# Minibinder mutations at the GrdX interface

The target is the GrdX protein from Aerococcaceae. Its binding site combines a helix bearing both hydrophobic and acidic side chains with a neighbouring loop and short helical segment, and several arginines lie along one edge.

Target sequence: MEYLIVSNNAFVKAKYQSLQFVEGDFYQVLIVARDRIHRGWRLVSHPLPASIRMMYSPIRSIILAKEPHSSATLLIEQSIDSYLRTMGQRQPDYRNLADYQTIDFELLQACIADLTTNIE

Starting minibinder, 83 residues: SPPSPAQIATGKKAVVAFLQLYANPGLTVDVDEVIEAIRPFMSDDEIENFREASKPIFSEDEDAEMTENEEKAFFKAIRIMKQ

A model of the two together, with the target as the first chain:
């Protein structure tokens, strides 16, 4: 599977070549991912974390795969709406930036490892 | 006294497993097992705060902010991965 990582995490940028690096926060990563989905990519990973508490992280990595025949935009649009409802008047937690980068990096590595071992 | 090398290895593995809660909402992680693995690194008060901080929140109507003590305990536990 050929994938593209959309990420604002410098730890991810330092390790992965198939990456579109995003200048900005979590919200901007969602917007860039949405733009890619409109151009024939699909979500491999969920755009939002499984717990709303992790939306305070300014850091996000999203994995896309090439989808040449269709674009399914409902999940990314719902995710953007949910992010805005949850975080609209709140501030990302930059005080813990390095720890959020570590969490995001560990989860990304695990997801990529699962993608590569599923070919077995 | 500082944790032993075996306690460090066990604690690191437990934290990595715990983080999967944030990747997959269907995944079940035994929080009590995680807590026992990290206990050598944390006080009793820090463990209680970590337990509260570790609960996933799924409702957009709930206040997802951690208290200062919950935040400190949560990231202290996360940093075990770096040891």
């Amino acid at each position: 599977m050929e994938y593209l990582i959309v990420s604002n995490n410098a730890f991810v940028k330092a390790k992965y070549q198939s990456l579109q690096f995003v200048e900005g926060d979590f919200y901007q990563v969602l917007i860039v991912a949405r733009d890619r989905i409109h151009r024939g990519w699909r979500l491999v990973s969920h755009p939002l974390p499984a717990s709303i508490r992790m939306m305070y992280s300014p850091i996000r990595s999203i994995i896309l795969a090439k989808e040449p025949h269709s674009s399914a935009t409902l999940l990314i649009e719902q995710s953007i709406d949910s992010y805005l409802r949850t975080m609209g008047q709140r501030q990302p937690d930059y005080r813990n930036l390095a720890d959020y980068q570590t969490i995001d990096f560990e989860l990304l590595q695990a997801c990529i490892a699962d993608l590569t071992t599923n070919i077995e | 006294s500082p944790p032993s090398p075996a306690q460090i290895a066990t604690g690191k593995k437990a934290v990595v497993a715990f983080l999967q809660l944030y990747a997959n909402p269907g995944l079940t992680v035994d929080v009590d097992e995680v807590i026992e693995a990290i206990r050598p690194f944390m006080s009793d008060d820090e463990i209680e705060n970590f337990r509260e901080a570790s609960k996933p929140i799924f409702s957009e109507d709930e206040d997802a902010e951690m208290t200062e003590n919950e935040e400190k305990a949560f990231f202290k536990a996360i940093r075990i991965m770096k040891q």

All structures and binding outcomes described here are computed, and none has been measured. At the start, binder helices 1 and 4 lie against target Asp99, Ile103 and Leu107, while helix 3 and the loop after it meet target Ile52 and Arg53. Each mutant is made from, and compared with, the working design, meaning the best so far. Residues belong to the binder unless marked as the target's.

## 1. E65Q

E65Q leaves predicted binding about the same and is not kept. This loop residue rests against target Tyr56 as either glutamate or glutamine. The two are similar in shape, so the negative charge appears to add little here.

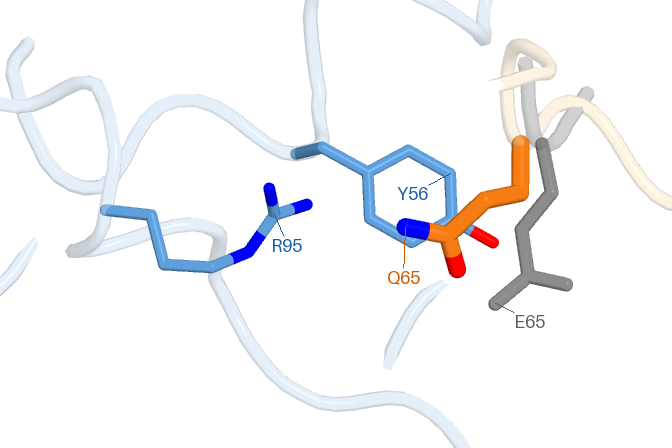
E65Q near target Tyr56 and Arg95, with the old side chain in gray, the new one in orange and target residues in blue. Only one of the repeated predictions is pictured each time, with dashes for its possible hydrogen bonds; some don't hold up in repeat predictions, and the text doesn't count them.

## 2. F74D/I78V

F74D/I78V is predicted to weaken binding greatly and is dropped. In helix 4, Phe74 originally grazes target Met54 and Ile103, and Ile78 lies against target Ile103. The mutant cannot be placed reliably on the target, so its contacts are unknown. A charged aspartate in hydrophobic surroundings is a plausible cause, although this pair does not separate the two mutations.

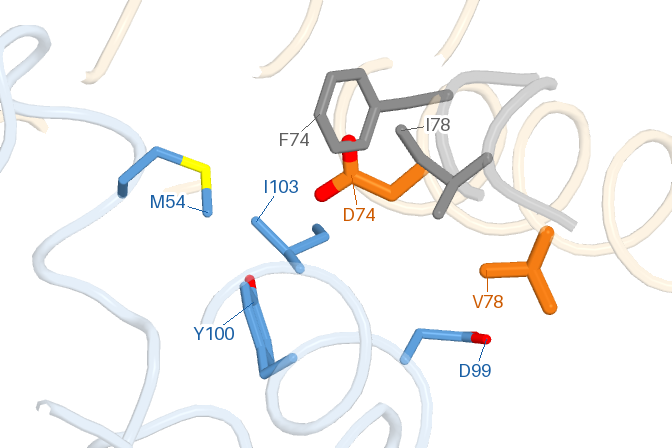
F74D/I78V laid onto the earlier design's pose, beside target Met54, Asp99, Tyr100 and Ile103.

## 3. E65V

E65V performs about as well as the working design in silico, so Glu65 stays. Valine keeps the contact with target Tyr56. Acidic, neutral polar and hydrophobic residues all fare alike, which suggests a permissive loop position.

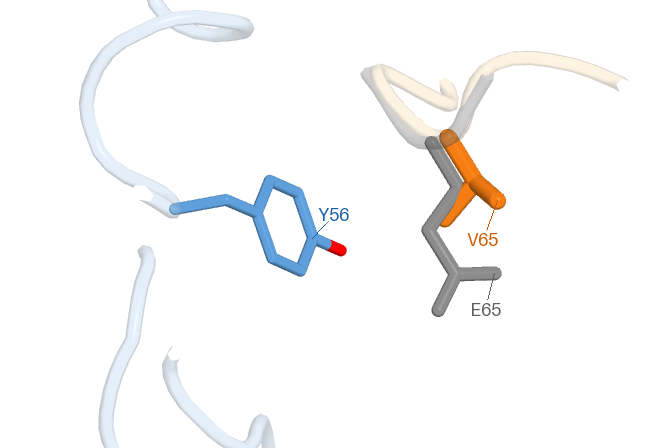
E65V beside target Tyr56.

## 4. P56V/I78V

P56V/I78V is expected to be a stronger binder and becomes the working design. Position 56 in helix 3 trades a glancing contact with target Ser51 for one with target Arg53, while the shorter Val78 still reaches target Ile103. Elsewhere, Gln20 meets target Leu107, and Glu62 gains contact with target Ile52 and a salt bridge to target Arg90. The backbones of Glu52 and Ala53 lose their hydrogen bonds to target Arg53. Removing a rigid proline may let helix 3 and its loop settle differently, but neither mutation can be credited alone.

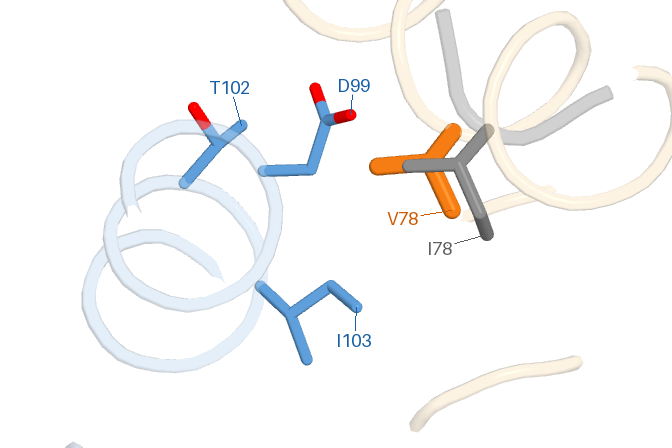
I78V with target Asp99, Thr102 and Ile103.

## 5. E71S/K82Q

E71S/K82Q underperforms in silico and is set aside. Glu71 in helix 4 forms salt bridges with target Arg53 and Arg95, whereas serine makes no lasting contact. Gln82 keeps the lysine's contact with target Thr102 and adds a hydrogen bond to it. The lost salt bridges seem the likelier cause, though both mutations could contribute.

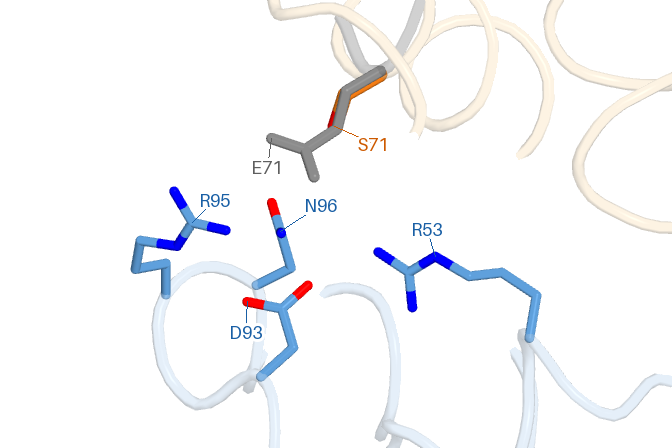
E71S among target Arg53, Asp93, Arg95 and Asn96.

## 6. D63E

D63E makes no appreciable difference to predicted binding, and Asp63 remains. Either acid forms a salt bridge from the loop to target Arg90, so the extra reach of glutamate seems unnecessary.

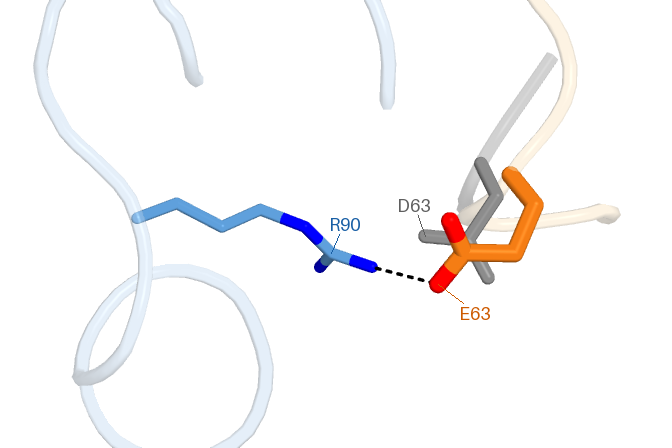
D63E beside target Arg90.

## 7. E71S

On its own, E71S is expected to hurt, and it is not kept. The salt bridges to target Arg53 and Arg95 give way to a faint contact with target Asn96. Glu71 sits near the like-charged target Asp93, but attraction to the arginines apparently outweighs that repulsion. This mutation could therefore explain the result for E71S/K82Q without any cost from Gln82.

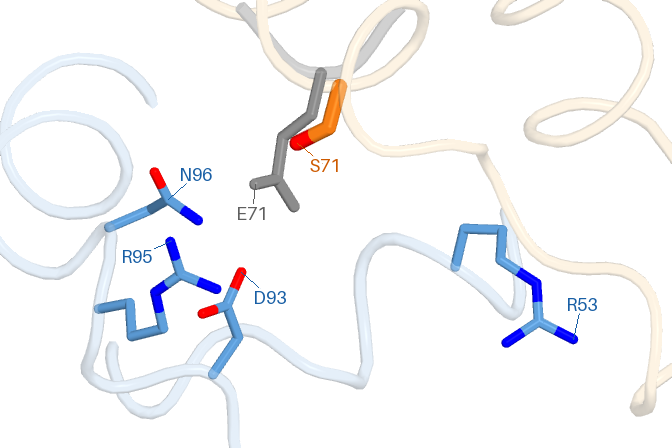
E71S with target Arg53, Asp93, Arg95 and Asn96.

## 8. V16L

V16L is predicted to strengthen binding and joins P56V/I78V in the working design. Val16 in helix 1 only brushes target Leu107, while leucine extends far enough to sit against target Ala110. The longer hydrophobic side chain probably fills space beside the target helix. Glu71 also gains a hydrogen bond to target Asn96 and Val78 meets target Thr102, although Arg79 loses its packing against target Asp99.

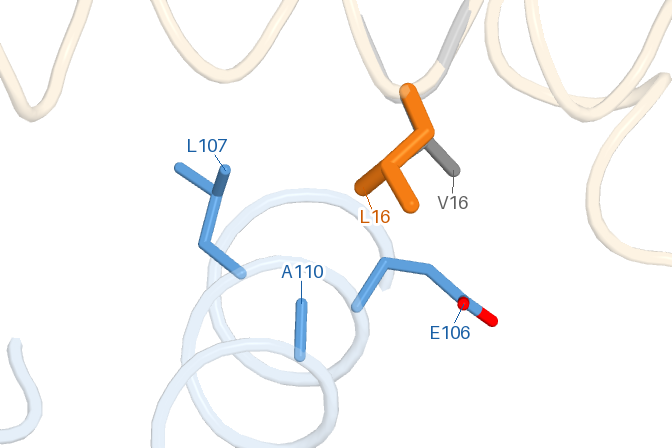
V16L near target Glu106, Leu107 and Ala110.

## 9. L19F/A23F

L19F/A23F is expected to be a weaker binder and is dropped. In helix 1, Phe19 retains the leucine's contacts with target Ile103 and Leu107 and adds target Met54. Phe23 lies on target Leu107, where alanine only skimmed target Ala50. Meanwhile, Phe74 loses contact with target Ile103. The added rings may crowd a patch that smaller side chains already fill, so touching more of the target need not mean a better fit.

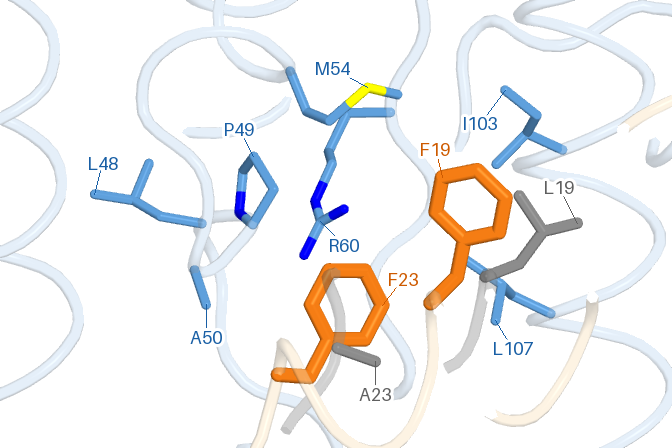
L19F/A23F with surrounding target residues, including Ala50, Met54, Ile103 and Leu107.

## 10. K82N

With K82N, predicted binding is essentially unchanged, so Lys82 stays. Asparagine loosens the contact between the end of helix 4 and target Thr102, while Arg79 regains its packing against target Asp99. A long, positive side chain at position 82 appears dispensable.

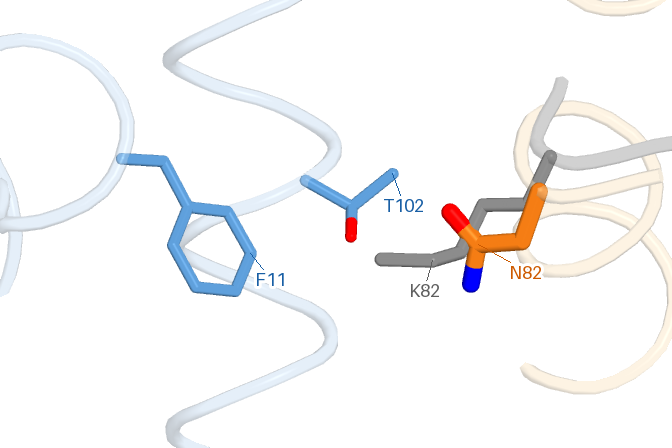
K82N near target Phe11 and Thr102.

## 11. E62Q

E62Q is expected neither to help nor to hurt, and it is not adopted. From the loop, Glu62 forms salt bridges with target Arg85 and Arg90, touches target Ile52 and Thr86, and has a backbone hydrogen bond with target Tyr56. Glutamine retains only the contact with target Ile52. The contacts do not explain why this costs so little, though salt bridges exposed to water often contribute weakly.

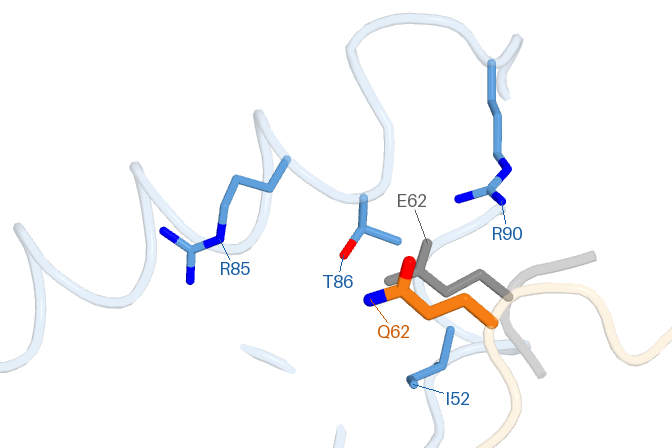
E62Q among target Ile52, Arg85, Thr86 and Arg90.

## 12. I57W/V78F

I57W/V78F underperforms by a wide margin in silico and is discarded. Trp57 in helix 3 keeps the backbone hydrogen bond with target Ser51, but lies against target Ser51 and Met54 where isoleucine met target Arg53. Phe78 holds on to target Ile103 and loses target Thr102. Phe75 moves into contact with target Ile103 as Phe74 leaves it, and Glu62 loses its salt bridge to target Arg90. Excess bulk at either position, or both, probably disturbs the packing.

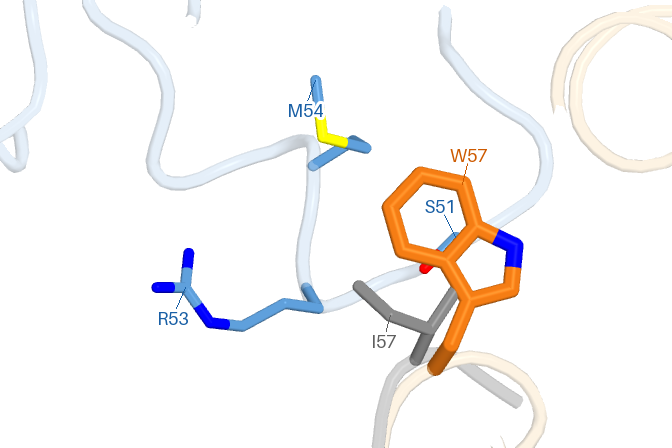
I57W beside target Ser51, Arg53 and Met54.

## 13. L21A

L21A outperforms the working design in silico and is carried forward. Leu21 in helix 1 hardly reaches target Ala50, and alanine has no stable target contact, so the effect is probably indirect. Ala23 now rests on target Leu107, and Val56 and Ala64 gain backbone hydrogen bonds with target Arg53. In exchange, Tyr22 loses its backbone hydrogen bond with target Ala50, and Ile57 lets go of target Ser51 and Arg53. A smaller side chain may allow the binder to reseat itself, though the contacts alone do not show why this exchange is favorable.

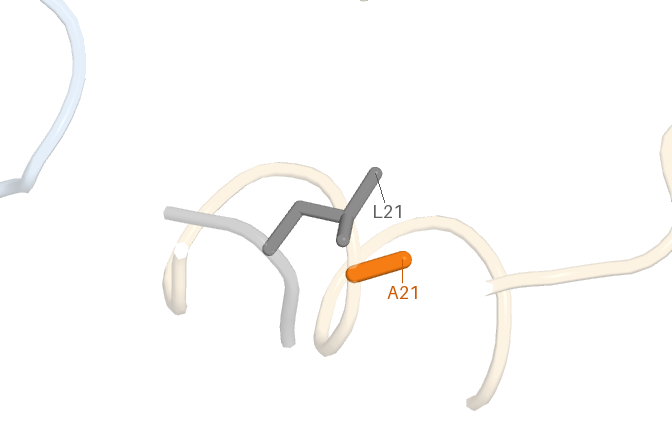
L21A, with no target residue close enough to be drawn.

## 14. F75N

F75N is predicted to weaken binding sharply, so Phe75 stays. Its ring projects from helix 4 across target Asn96, Asp99 and Tyr100, of which asparagine reaches only Asp99. Gln20 also loses target Leu107. A small polar amide apparently cannot replace the broad aromatic surface, even among partly polar neighbours.

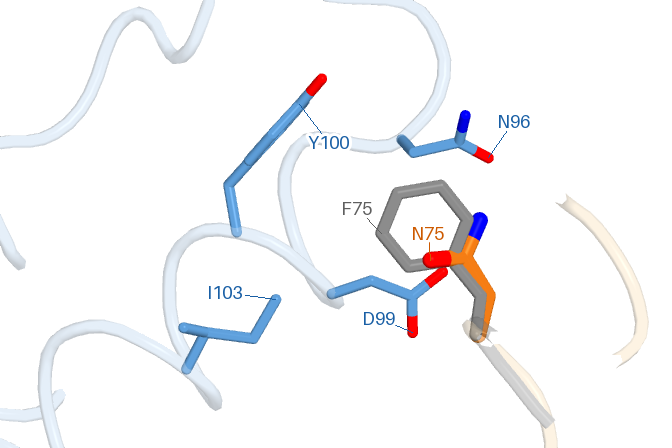
F75N with target Asn96, Asp99, Tyr100 and Ile103.

## 15. P25I

P25I is expected to hurt and is not kept. Both residues touch target Ala50 from the loop after helix 1, but the backbone hydrogen bonds change elsewhere. Tyr22 and Ile57 gain bonds with target Ser51, while Val56 and Ala64 lose theirs with target Arg53. Proline restricts backbone rotation, so its value here may lie in holding the loop's shape.

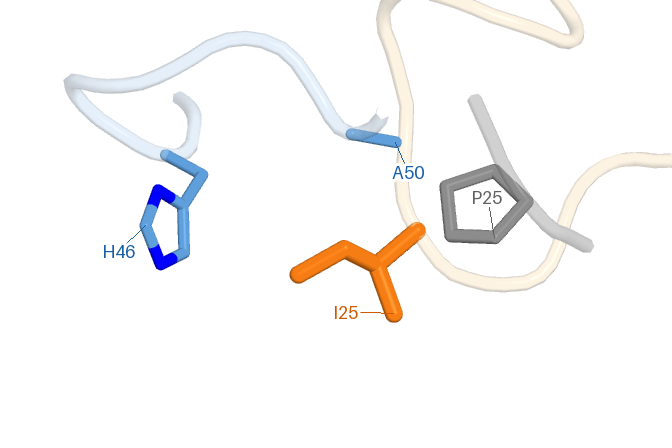
P25I near target His46 and Ala50.

## 16. F75T/M81K

F75T/M81K is expected to be a much weaker binder and is dropped. Thr75 touches target Asp99 and Ile103 but gives up the ring's contacts with target Asn96 and Tyr100. Met81 in helix 4 lies against target Thr102 and Glu106, while lysine keeps only the latter and forms a salt bridge with it. The binder shifts, and Leu19 loses target Ile103. Given F75N, the missing ring is a likely cause, though Lys81 may contribute.

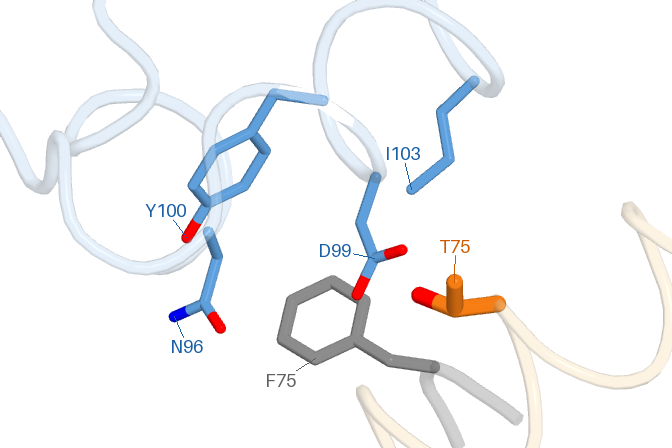
F75T with target Asn96, Asp99, Tyr100 and Ile103.

## 17. F74L/K82G

F74L/K82G underperforms in silico, leaving the working design as it is. Leu74 fails to maintain the phenylalanine's contact with target Ile103, and Gly82 loses a marginal one with target Thr102. The tolerance for K82N points toward position 74, but glycine could also loosen the end of helix 4, where Arg79 loses its packing against target Asp99.

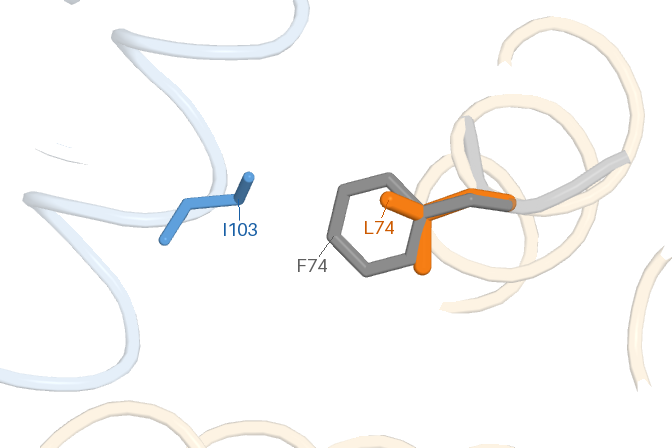
F74L beside target Ile103.

## 18. L19F

L19F alone is predicted to weaken binding greatly and is not kept. Phenylalanine touches target Ile103 and Leu107 just as leucine does. However, Phe74 again loses target Ile103, and Val56 and Ala64 lose their backbone hydrogen bonds with target Arg53. New salt bridges from Asp63 to target Arg90 and from Glu71 to target Arg53 do not appear to compensate. As in L19F/A23F, the larger ring seems to displace its neighbours.

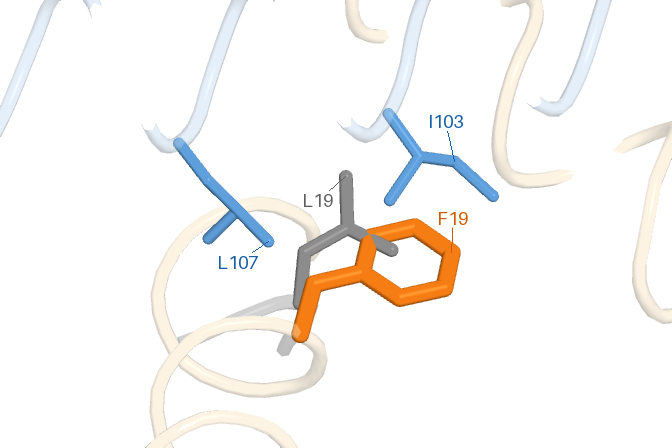
L19F beside target Ile103 and Leu107.

## The final design and what GrdX wants from a binder

The best design is mutant 13, which carries V16L/L21A/P56V/I78V. It far outperforms the starting design in silico, and its interface is predicted with confidence.

Final sequence: SPPSPAQIATGKKAVLAFLQAYANPGLTVDVDEVIEAIRPFMSDDEIENFREASKVIFSEDEDAEMTENEEKAFFKAVRIMKQ

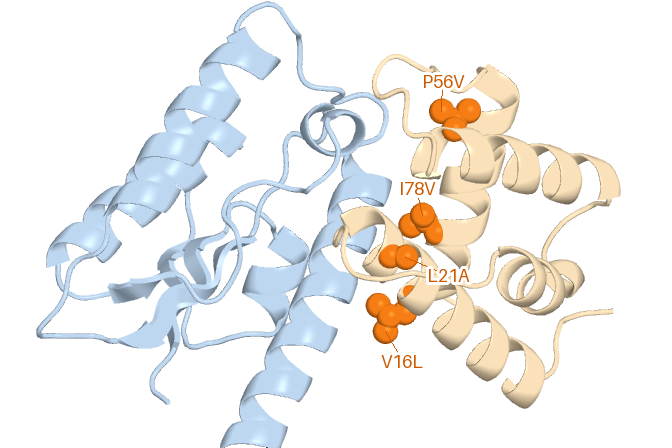
The whole final complex, with the target in pale blue, the binder in pale orange and side chains that differ from the start as orange spheres.

The predictions favor closely fitted hydrophobic packing along the target helix from Asp99 to Ala110. On binder helix 1, this means leucine at 16 to reach target Ala110 and leucine at 19 against target Ile103 and Leu107. On helix 4, it means phenylalanine at 75 across target Asn96, Asp99 and Tyr100. Phe74 and a compact Val78 against target Ile103 also appear suitable, although that evidence comes only from paired mutations.

Around this core, the predictions favor a small residue at 21, proline at 25 and glutamate at 71, near the target's arginines. Valine at 56, introduced together with Val78, lies against target Arg53. Positions 62, 63, 65 and 82 tolerate the single substitutions tried, with no predicted gain.

The changes to avoid are a small polar residue at 75, serine at 71, isoleucine at 25 and phenylalanine at 19. Paired mutations also argue against replacing Phe74 or adding large rings at both 57 and 78. In these models, new salt bridges at the edge do not make up for disturbed packing at the centre.